User: The target is a carboxymuconolactone decarboxylase family protein from Nonomuraea.

Target sequence: MTEMHFADLWSRDSLSFRDRRLLLLGLFVGQGGLDEEIAVQLDAALRAGELSVEEARELVAFLTHYAGWARGARLNAQLENLVDGLSQG

Starting antibody Fv: VH: QVQLVESGGGVVQPGGSLRLSCAASGFTFSSYFMHWVRQVPGKGLEWVAIILPKSGLGYYADSVQGRFTISRDNSKKTLFLRMNSLRAEDTAVYYCAKSVQFFGKFDYWGQGTLVTVSS VL: DIQMTQSPSTLSASVGDRVTITCRASQGVESFLAWYQQKPGKAPKLLIYKASNLQSGVPSRFSGSGSGTEFTLTITSLQPEDFATYYCQQYFPLSTFGQGTKVEIK

In silico complex, binder last:
């Protein structure tokens, strides 16, 4: 993937950074086995303030409905491990 | 200061219906996942149902799916469990509980209300 | 479903004793395990979450350890108020509870 294509996708105005992260999270959870990719997107969204912890916890419930309990539980584990890291201050 | 107070338990015949209520205070009710968890007197605990904080979507244990309905009224800070087609095995103390996560520990529990299903 | 098995079912102990309770999961639950204390006629009270984190307001004589499939709750100096039944709960993914361990006066 070229640097230009990646930067262009993330700089466009039609979808916000938040919109694109939610799309990627849905895609990655739905595919399964993408724990590192999920962690990168969750960490970025939380640190940038694009998602609150409360919103992310609701996202776990939402994606569990569509992706199943096993994948929802993996997302929950990823989120709650990140949240523990953020509260270590 | 957190309080959860269950009510509506009682004795009912098999096939009957009951509606449990849980009055909440001392926290922002609409920010928490709410649950029902039951316990057969002197025996183990079984998770029954969860309801999402705002959308009101409910999910159920297999043992009660299709018979029980969880609901909430955030303006009145009240959680409900509508129980239909009750069976003897539904006899238990029913607790309401709160959590911050969909998959999580239960931060606080009410004192419970007894449901007895018998002829 | 992930089944949780506690041992022992009943434990007799004296004030001041060190008490250890074990919880075994039928499948790995990582560290997503909680411990509860329940006294007769009362609701369960959260003691430990995420295997080893002490809940606010819980005395430091309580501690938890383990990961994967094996977990322990330890009370380092048993007090009169600690005679109760203890339950473990996994939350990875569906909540299931152990059958309980009753700690009784010797």
């Amino acid at each position: 993937m070229t640097e230009m294509h990646f930067a262009d996708l993330w700089s466009r105005d039609s979808l916000s950074f938040r919109d694109r992260r939610l799309l990627l999270l849905g895609l990655f959870v739905g595919q399964g086995g993408l724990d590192e990719e999920i962690a990168v997107q969750l960490d970025a969204a939380l640190r940038a303030g694009e998602l609150s912890v409360e919103e992310a916890r609701e996202l776990v419930a939402f994606l569990t409905h569509y992706a199943g309990w096993a994948r929802g539980a993996r997302l929950n584990a990823q989120l709650e491990n990140l949240v523990d890291g953020l509260s270590q201050g | 200061q957190v309080q959860l107070v269950e009510s509506g338990g009682g004795v009912v015949q098999p096939g009957g219906s009951l509606r449990l209520s849980c009055a909440a205070s001392g926290f922002t009710f609409s920010s928490y996942f709410m649950h029902w968890v039951r316990q057969v007197p002197g025996k183990g605990l079984e998770w029954v149902a969860i309801i999402l904080p705002k959308s009101g979507l409910g999910y159920y244990a297999d043992s009660v799916q299709g018979r029980f309905t969880i609901s909430r009224d955030n303006s009145k800070k009240t959680l409900f469990l509508r129980m239909n087609s009750l069976r003897a095995e539904d006899t238990a103390v029913y607790y309401c509980a709160k959590s911050v996560q969909f998959f999580g520990k239960f931060d606080y529990w009410g004192q419970g209300t007894l449901v007895t299903v018998s002829s | 479903d992930i089944q949780m098995t506690q041992s022992p079912s009943t434990l007799s102990a004296s004030v001041g004793d060190r008490v250890t309770i074990t919880c075994r999961a039928s499948q790995g639950v990582e560290s997503f395990l909680a411990w509860y204390q329940q006294k007769p006629g009362k609701a369960p009270k959260l003691l430990i979450y995420k295997a080893s984190n002490l809940q606010s307001g819980v005395p430091s004589r309580f501690s938890g350890s383990g990961s994967g499939t094996e977990f322990t709750l330890t009370i380092t100096s048993l007090q009169p108020e600690d005679f109760a039944t203890y339950y473990c709960q996994q939350y990875f993914p569906l909540s299931t509870f152990g059958q309980g361990t009753k700690v009784e006066i010797k």

Model: Every structure and binding outcome discussed here is computed, not measured in an experiment.

User: With each chain numbered sequentially, what does heavy-chain F102A in CDR-H3 do?

Model: Predicted affinity is far lower. F102 rests against the target's A61, T64 and W69, whereas the alanine variant yields no reliable bound structure. A methyl group probably cannot cover the largely nonpolar patch that the ring does.

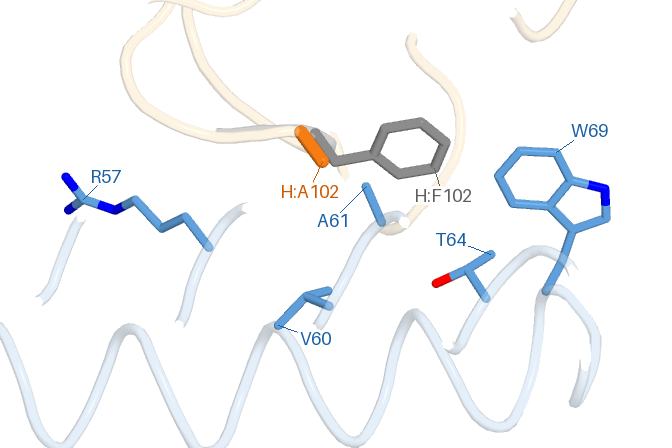
Heavy-chain F102A near target R57, V60, A61, T64 and W69, with the old side chain gray, the new one orange and target residues blue. Throughout, dashed lines are the polar contacts of just the one model drawn; the text follows the consensus of the predictions, so the two can differ.

User: What about heavy-chain F33Y in CDR-H1?

Model: Predicted binding is about the same. Tyrosine keeps the contact with target A61 and adds a hydrogen bond to the target's R57 backbone, while light-chain N53 gains one to target D84. New polar bonds may only repay the cost of displacing water. The parent keeps F33.

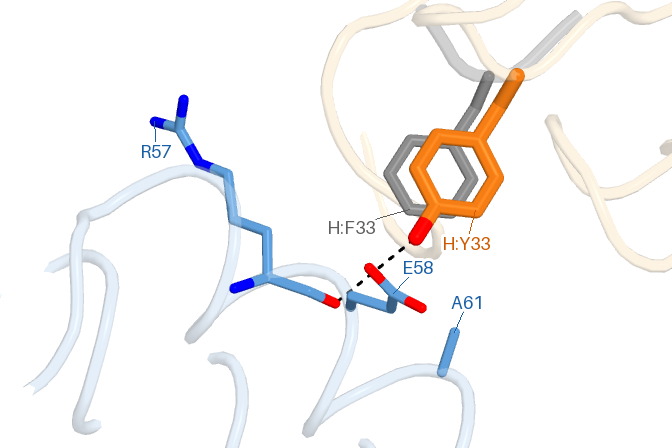
Heavy-chain F33Y with target R57, E58 and A61.

User: And light-chain E30W in CDR-L1?

Model: This is expected to be a much weaker binder. E30 forms a salt bridge with target R74, and with tryptophan the complex cannot be placed with confidence. The lost charge, the added bulk or both could be responsible.

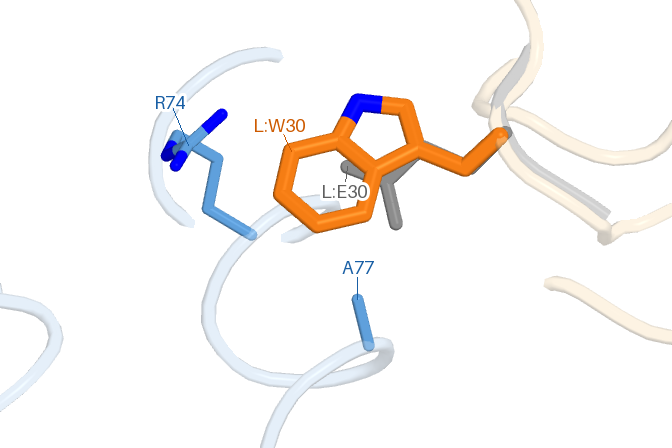
Light-chain E30W with target R74 and A77.

User: How does heavy-chain S31R in CDR-H1 fare?

Model: It is predicted to improve binding. Serine only grazes target E54, but the longer, positively charged arginine forms a salt bridge with it, which likely explains the gain. This design becomes the parent.

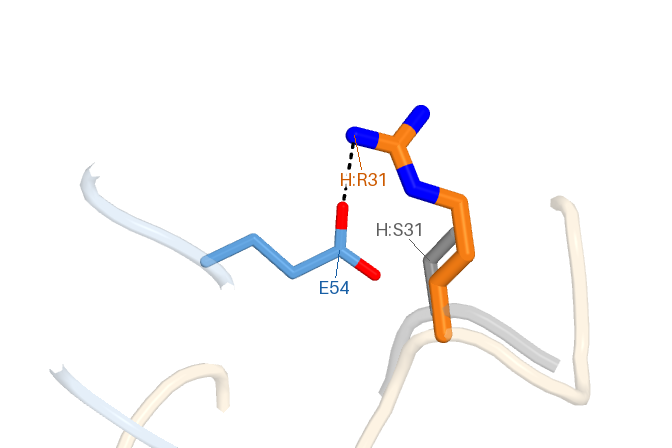
Heavy-chain S31R with target E54.

User: What happens with heavy-chain F102W?

Model: Predicted affinity is lower. Tryptophan retains target A61, T64 and W69 and also reaches V60. Heavy-chain F33 picks up target R57, but heavy-chain F103 loses V60 and heavy-chain L57 loses target H65. The larger ring seems to disturb its neighbours, so with alanine apparently too small, F102 stays.

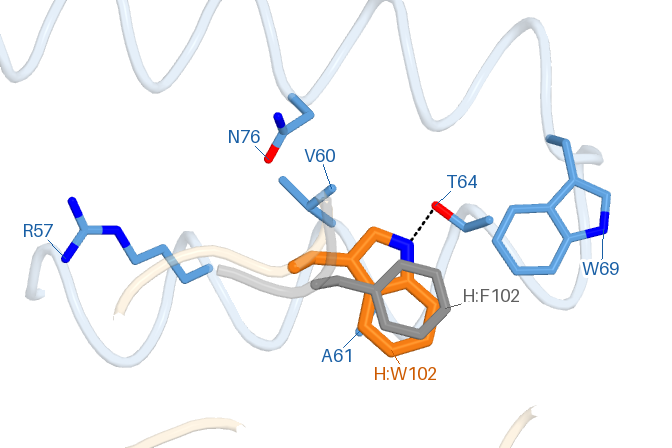
Heavy-chain F102W with target R57, V60, A61, T64, W69 and N76.

User: What does heavy-chain L52S do in CDR-H2?

Model: It leaves predicted affinity essentially unchanged. Leucine sits against target A61, while serine merely brushes E58 and A61. Heavy-chain P53 gains contact with target E58, and heavy-chain R31 loses its salt bridge to target E54. These shifts may offset one another, and the parent keeps leucine.

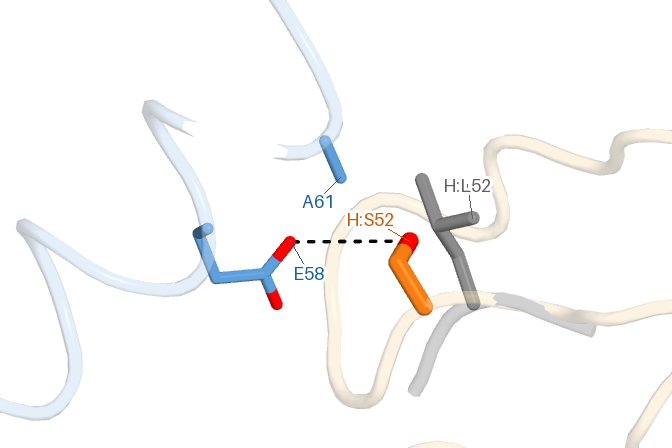
Heavy-chain L52S with target E58 and A61.

User: And heavy-chain V100L in CDR-H3?

Model: The variant is expected to bind about as well as the parent. Both side chains only skim target R57, so the extra carbon appears to find nothing to hold. Valine remains.

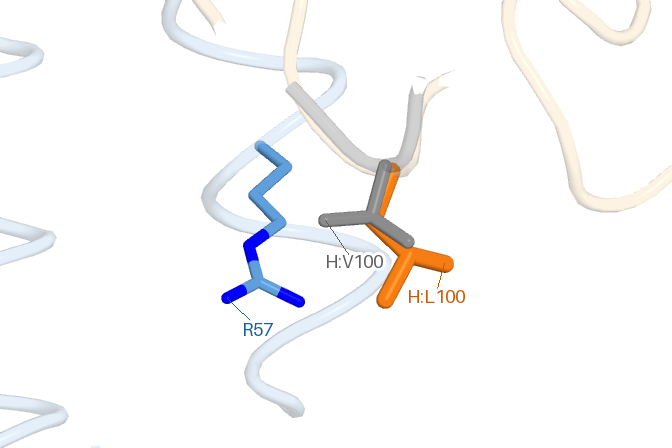
Heavy-chain V100L with target R57.

User: What comes of light-chain L94P in CDR-L3?

Model: Predicted affinity is higher. Proline makes less contact with target W69 than leucine does, but light-chain P93 now lies against W69 and light-chain F32 against target E80, while light-chain F92 lets go of target A73 and A77. Proline restricts the backbone, so the benefit may come from loop shape. The mutation joins S31R in the parent.

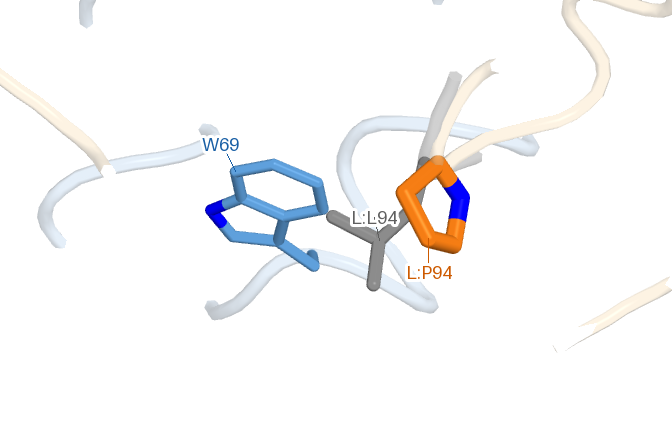
Light-chain L94P with target W69.

User: How about heavy-chain F103M in CDR-H3?

Model: This mutation is predicted to impair binding. F103 spans target V60, T64, W69, G72, A73 and N76, with a backbone hydrogen bond to N76, and methionine keeps only W69. Other contacts reshuffle, with losses including the salt bridge from heavy-chain K54 to target E58. A flexible chain seems a poor substitute for a broad, flat ring, and F103 is retained.

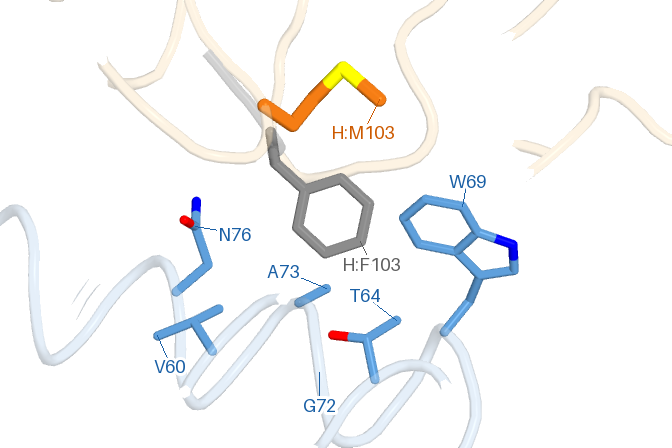
Heavy-chain F103M with target V60, T64, W69, G72, A73 and N76.

User: What is the effect of heavy-chain Y59G in CDR-H2?

Model: Predicted affinity falls sharply. Tyrosine hydrogen-bonds to target H65 and leans on W69, whereas glycine makes no lasting contact. Light-chain N53 also loses a hydrogen bond to target D84. Ring and hydroxyl disappear together, so this step cannot say which matters. The parent is unchanged.

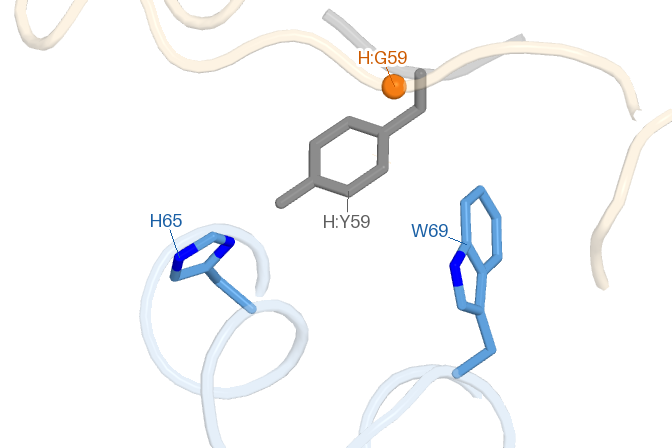
Heavy-chain Y59G with target H65 and W69.

User: What about heavy-chain V100Y?

Model: A far weaker binder is expected. Tyrosine, like valine, hardly reaches target R57, and the bond between light-chain N53 and target D84 is lost. The contacts do not account well for so large a drop, though the loop may have room for leucine and not for a ring. Valine stays.

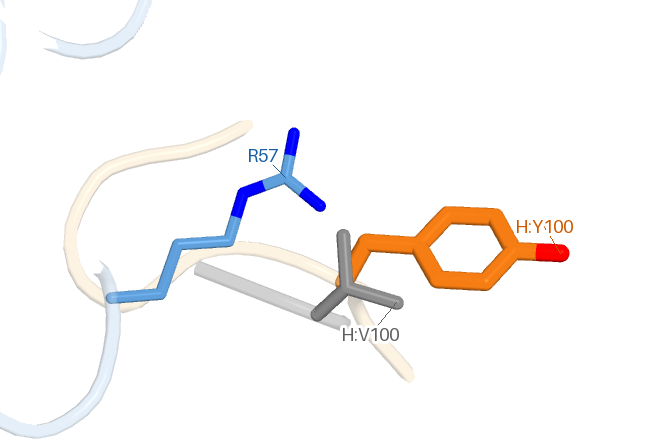
Heavy-chain V100Y with target R57.

User: And heavy-chain F103I?

Model: It is predicted to impair binding severely. The wide contact of F103, from target V60 to N76, gives way to a complex with no dependable arrangement. Isoleucine and methionine are both hydrophobic, so shape probably matters here, and branching next to the backbone may fit especially badly. The parent keeps phenylalanine.

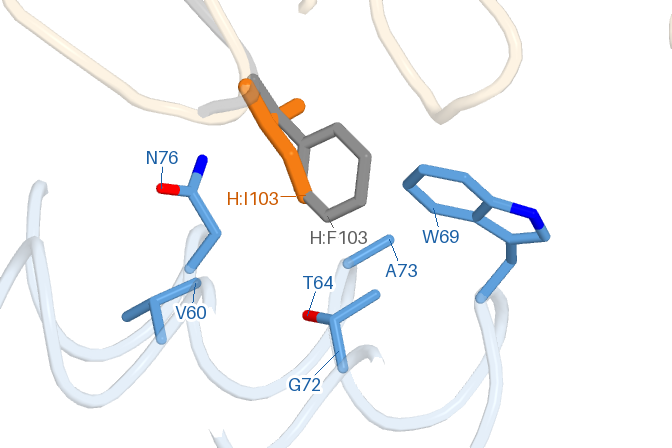
Heavy-chain F103I with target V60, T64, W69, G72, A73 and N76.

User: What does heavy-chain Y59F do?

Model: The result is expected to be a stronger binder. The hydrogen bond to target H65 goes, but the ring now nestles against A61, T64 and H65 as well as W69. Among other shifts, heavy-chain F102 gains target V60, light-chain E30 hydrogen-bonds to target N81, and heavy-chain K54 loses its bridge to target E58. Together with the glycine result, this suggests that the ring is what counts and settles better without the hydroxyl. Y59F enters the parent.

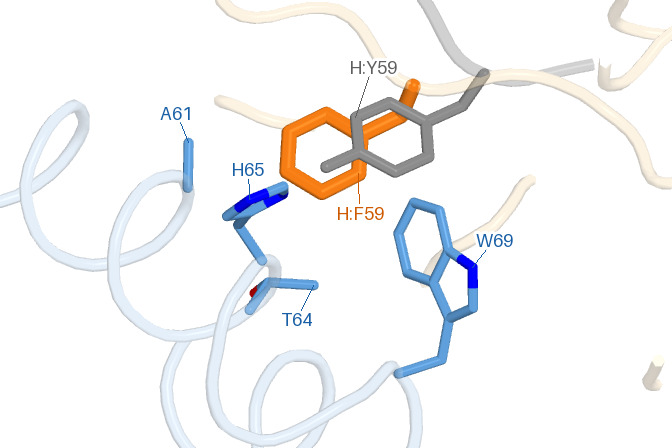
Heavy-chain Y59F with target A61, T64, H65 and W69.

User: How does light-chain P93V in CDR-L3 fare?

Model: Predicted affinity is lower. Proline contacts target W69, A73 and N76, while valine only grazes A73. Despite some heavy-chain gains, heavy-chain F59 loses target A61 and light-chain F92 loses target A73. Proline's compact ring probably supplies both packing and loop shape, and it is kept.

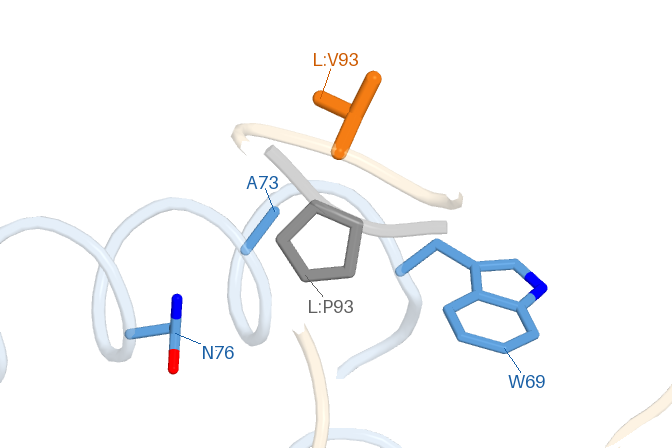
Light-chain P93V with target W69, A73 and N76.

User: What about heavy-chain V100L on the current parent?

Model: Predicted binding again hardly moves. Leucine, like valine, stays at the fringe of target R57, and the mutation is not carried forward.

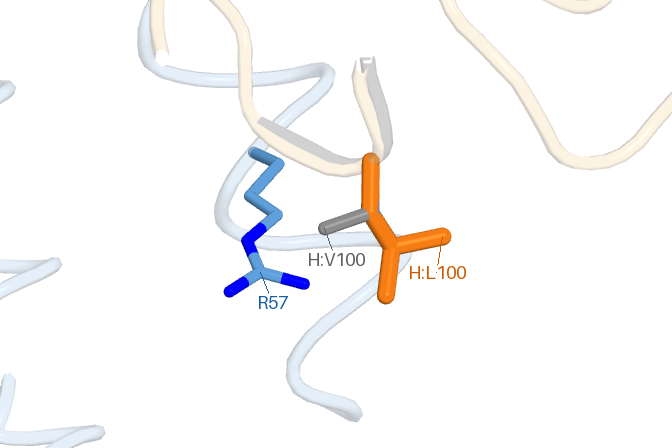
Heavy-chain V100L on the current parent, with target R57.

User: Which design is best overall?

Model: The one combining heavy-chain S31R and Y59F with light-chain L94P. It is expected to be a much stronger binder than the starting Fv, and its interface is modelled with confidence.

Final design: VH: QVQLVESGGGVVQPGGSLRLSCAASGFTFSRYFMHWVRQVPGKGLEWVAIILPKSGLGFYADSVQGRFTISRDNSKKTLFLRMNSLRAEDTAVYYCAKSVQFFGKFDYWGQGTLVTVSS VL: DIQMTQSPSTLSASVGDRVTITCRASQGVESFLAWYQQKPGKAPKLLIYKASNLQSGVPSRFSGSGSGTEFTLTITSLQPEDFATYYCQQYFPPSTFGQGTKVEIK

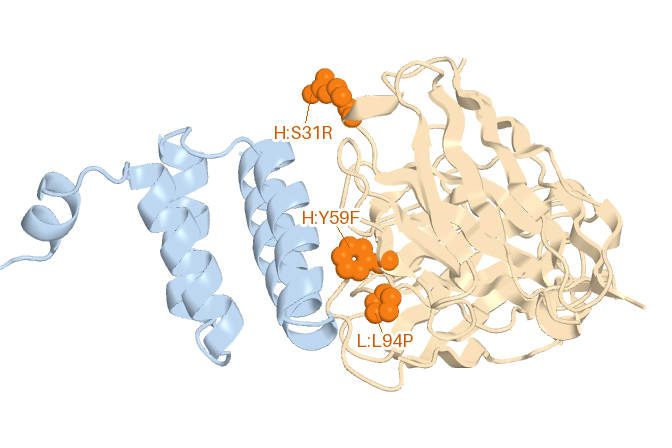
The whole final complex, with the target pale blue, the binder pale orange and side chains that differ from the start as orange spheres.

User: What does this target want from a binder?

Model: The predictions favor nonpolar rings on the helical surface around target W69, including V60, A61, T64 and H65. Phenylalanine is the best residue tried at heavy-chain 59, 102 and 103, although F103 retains only its W69 contact in the final model. Prolines at light-chain 93 and 94 also meet W69.

Around that patch, the models favor complementary charges: heavy-chain R31 with target E54, and light-chain E30 with target R74. Light-chain K50 also pairs with target D84, though no step tests it. Heavy-chain 33 tolerates tyrosine, 52 serine and 100 leucine, without predicted gain.

The predictions argue against removing the ring at heavy-chain 59 or 102, enlarging 102 to tryptophan, using methionine or isoleucine at 103, or placing tyrosine at 100. In the light chain, they disfavor tryptophan at 30 and valine at 93.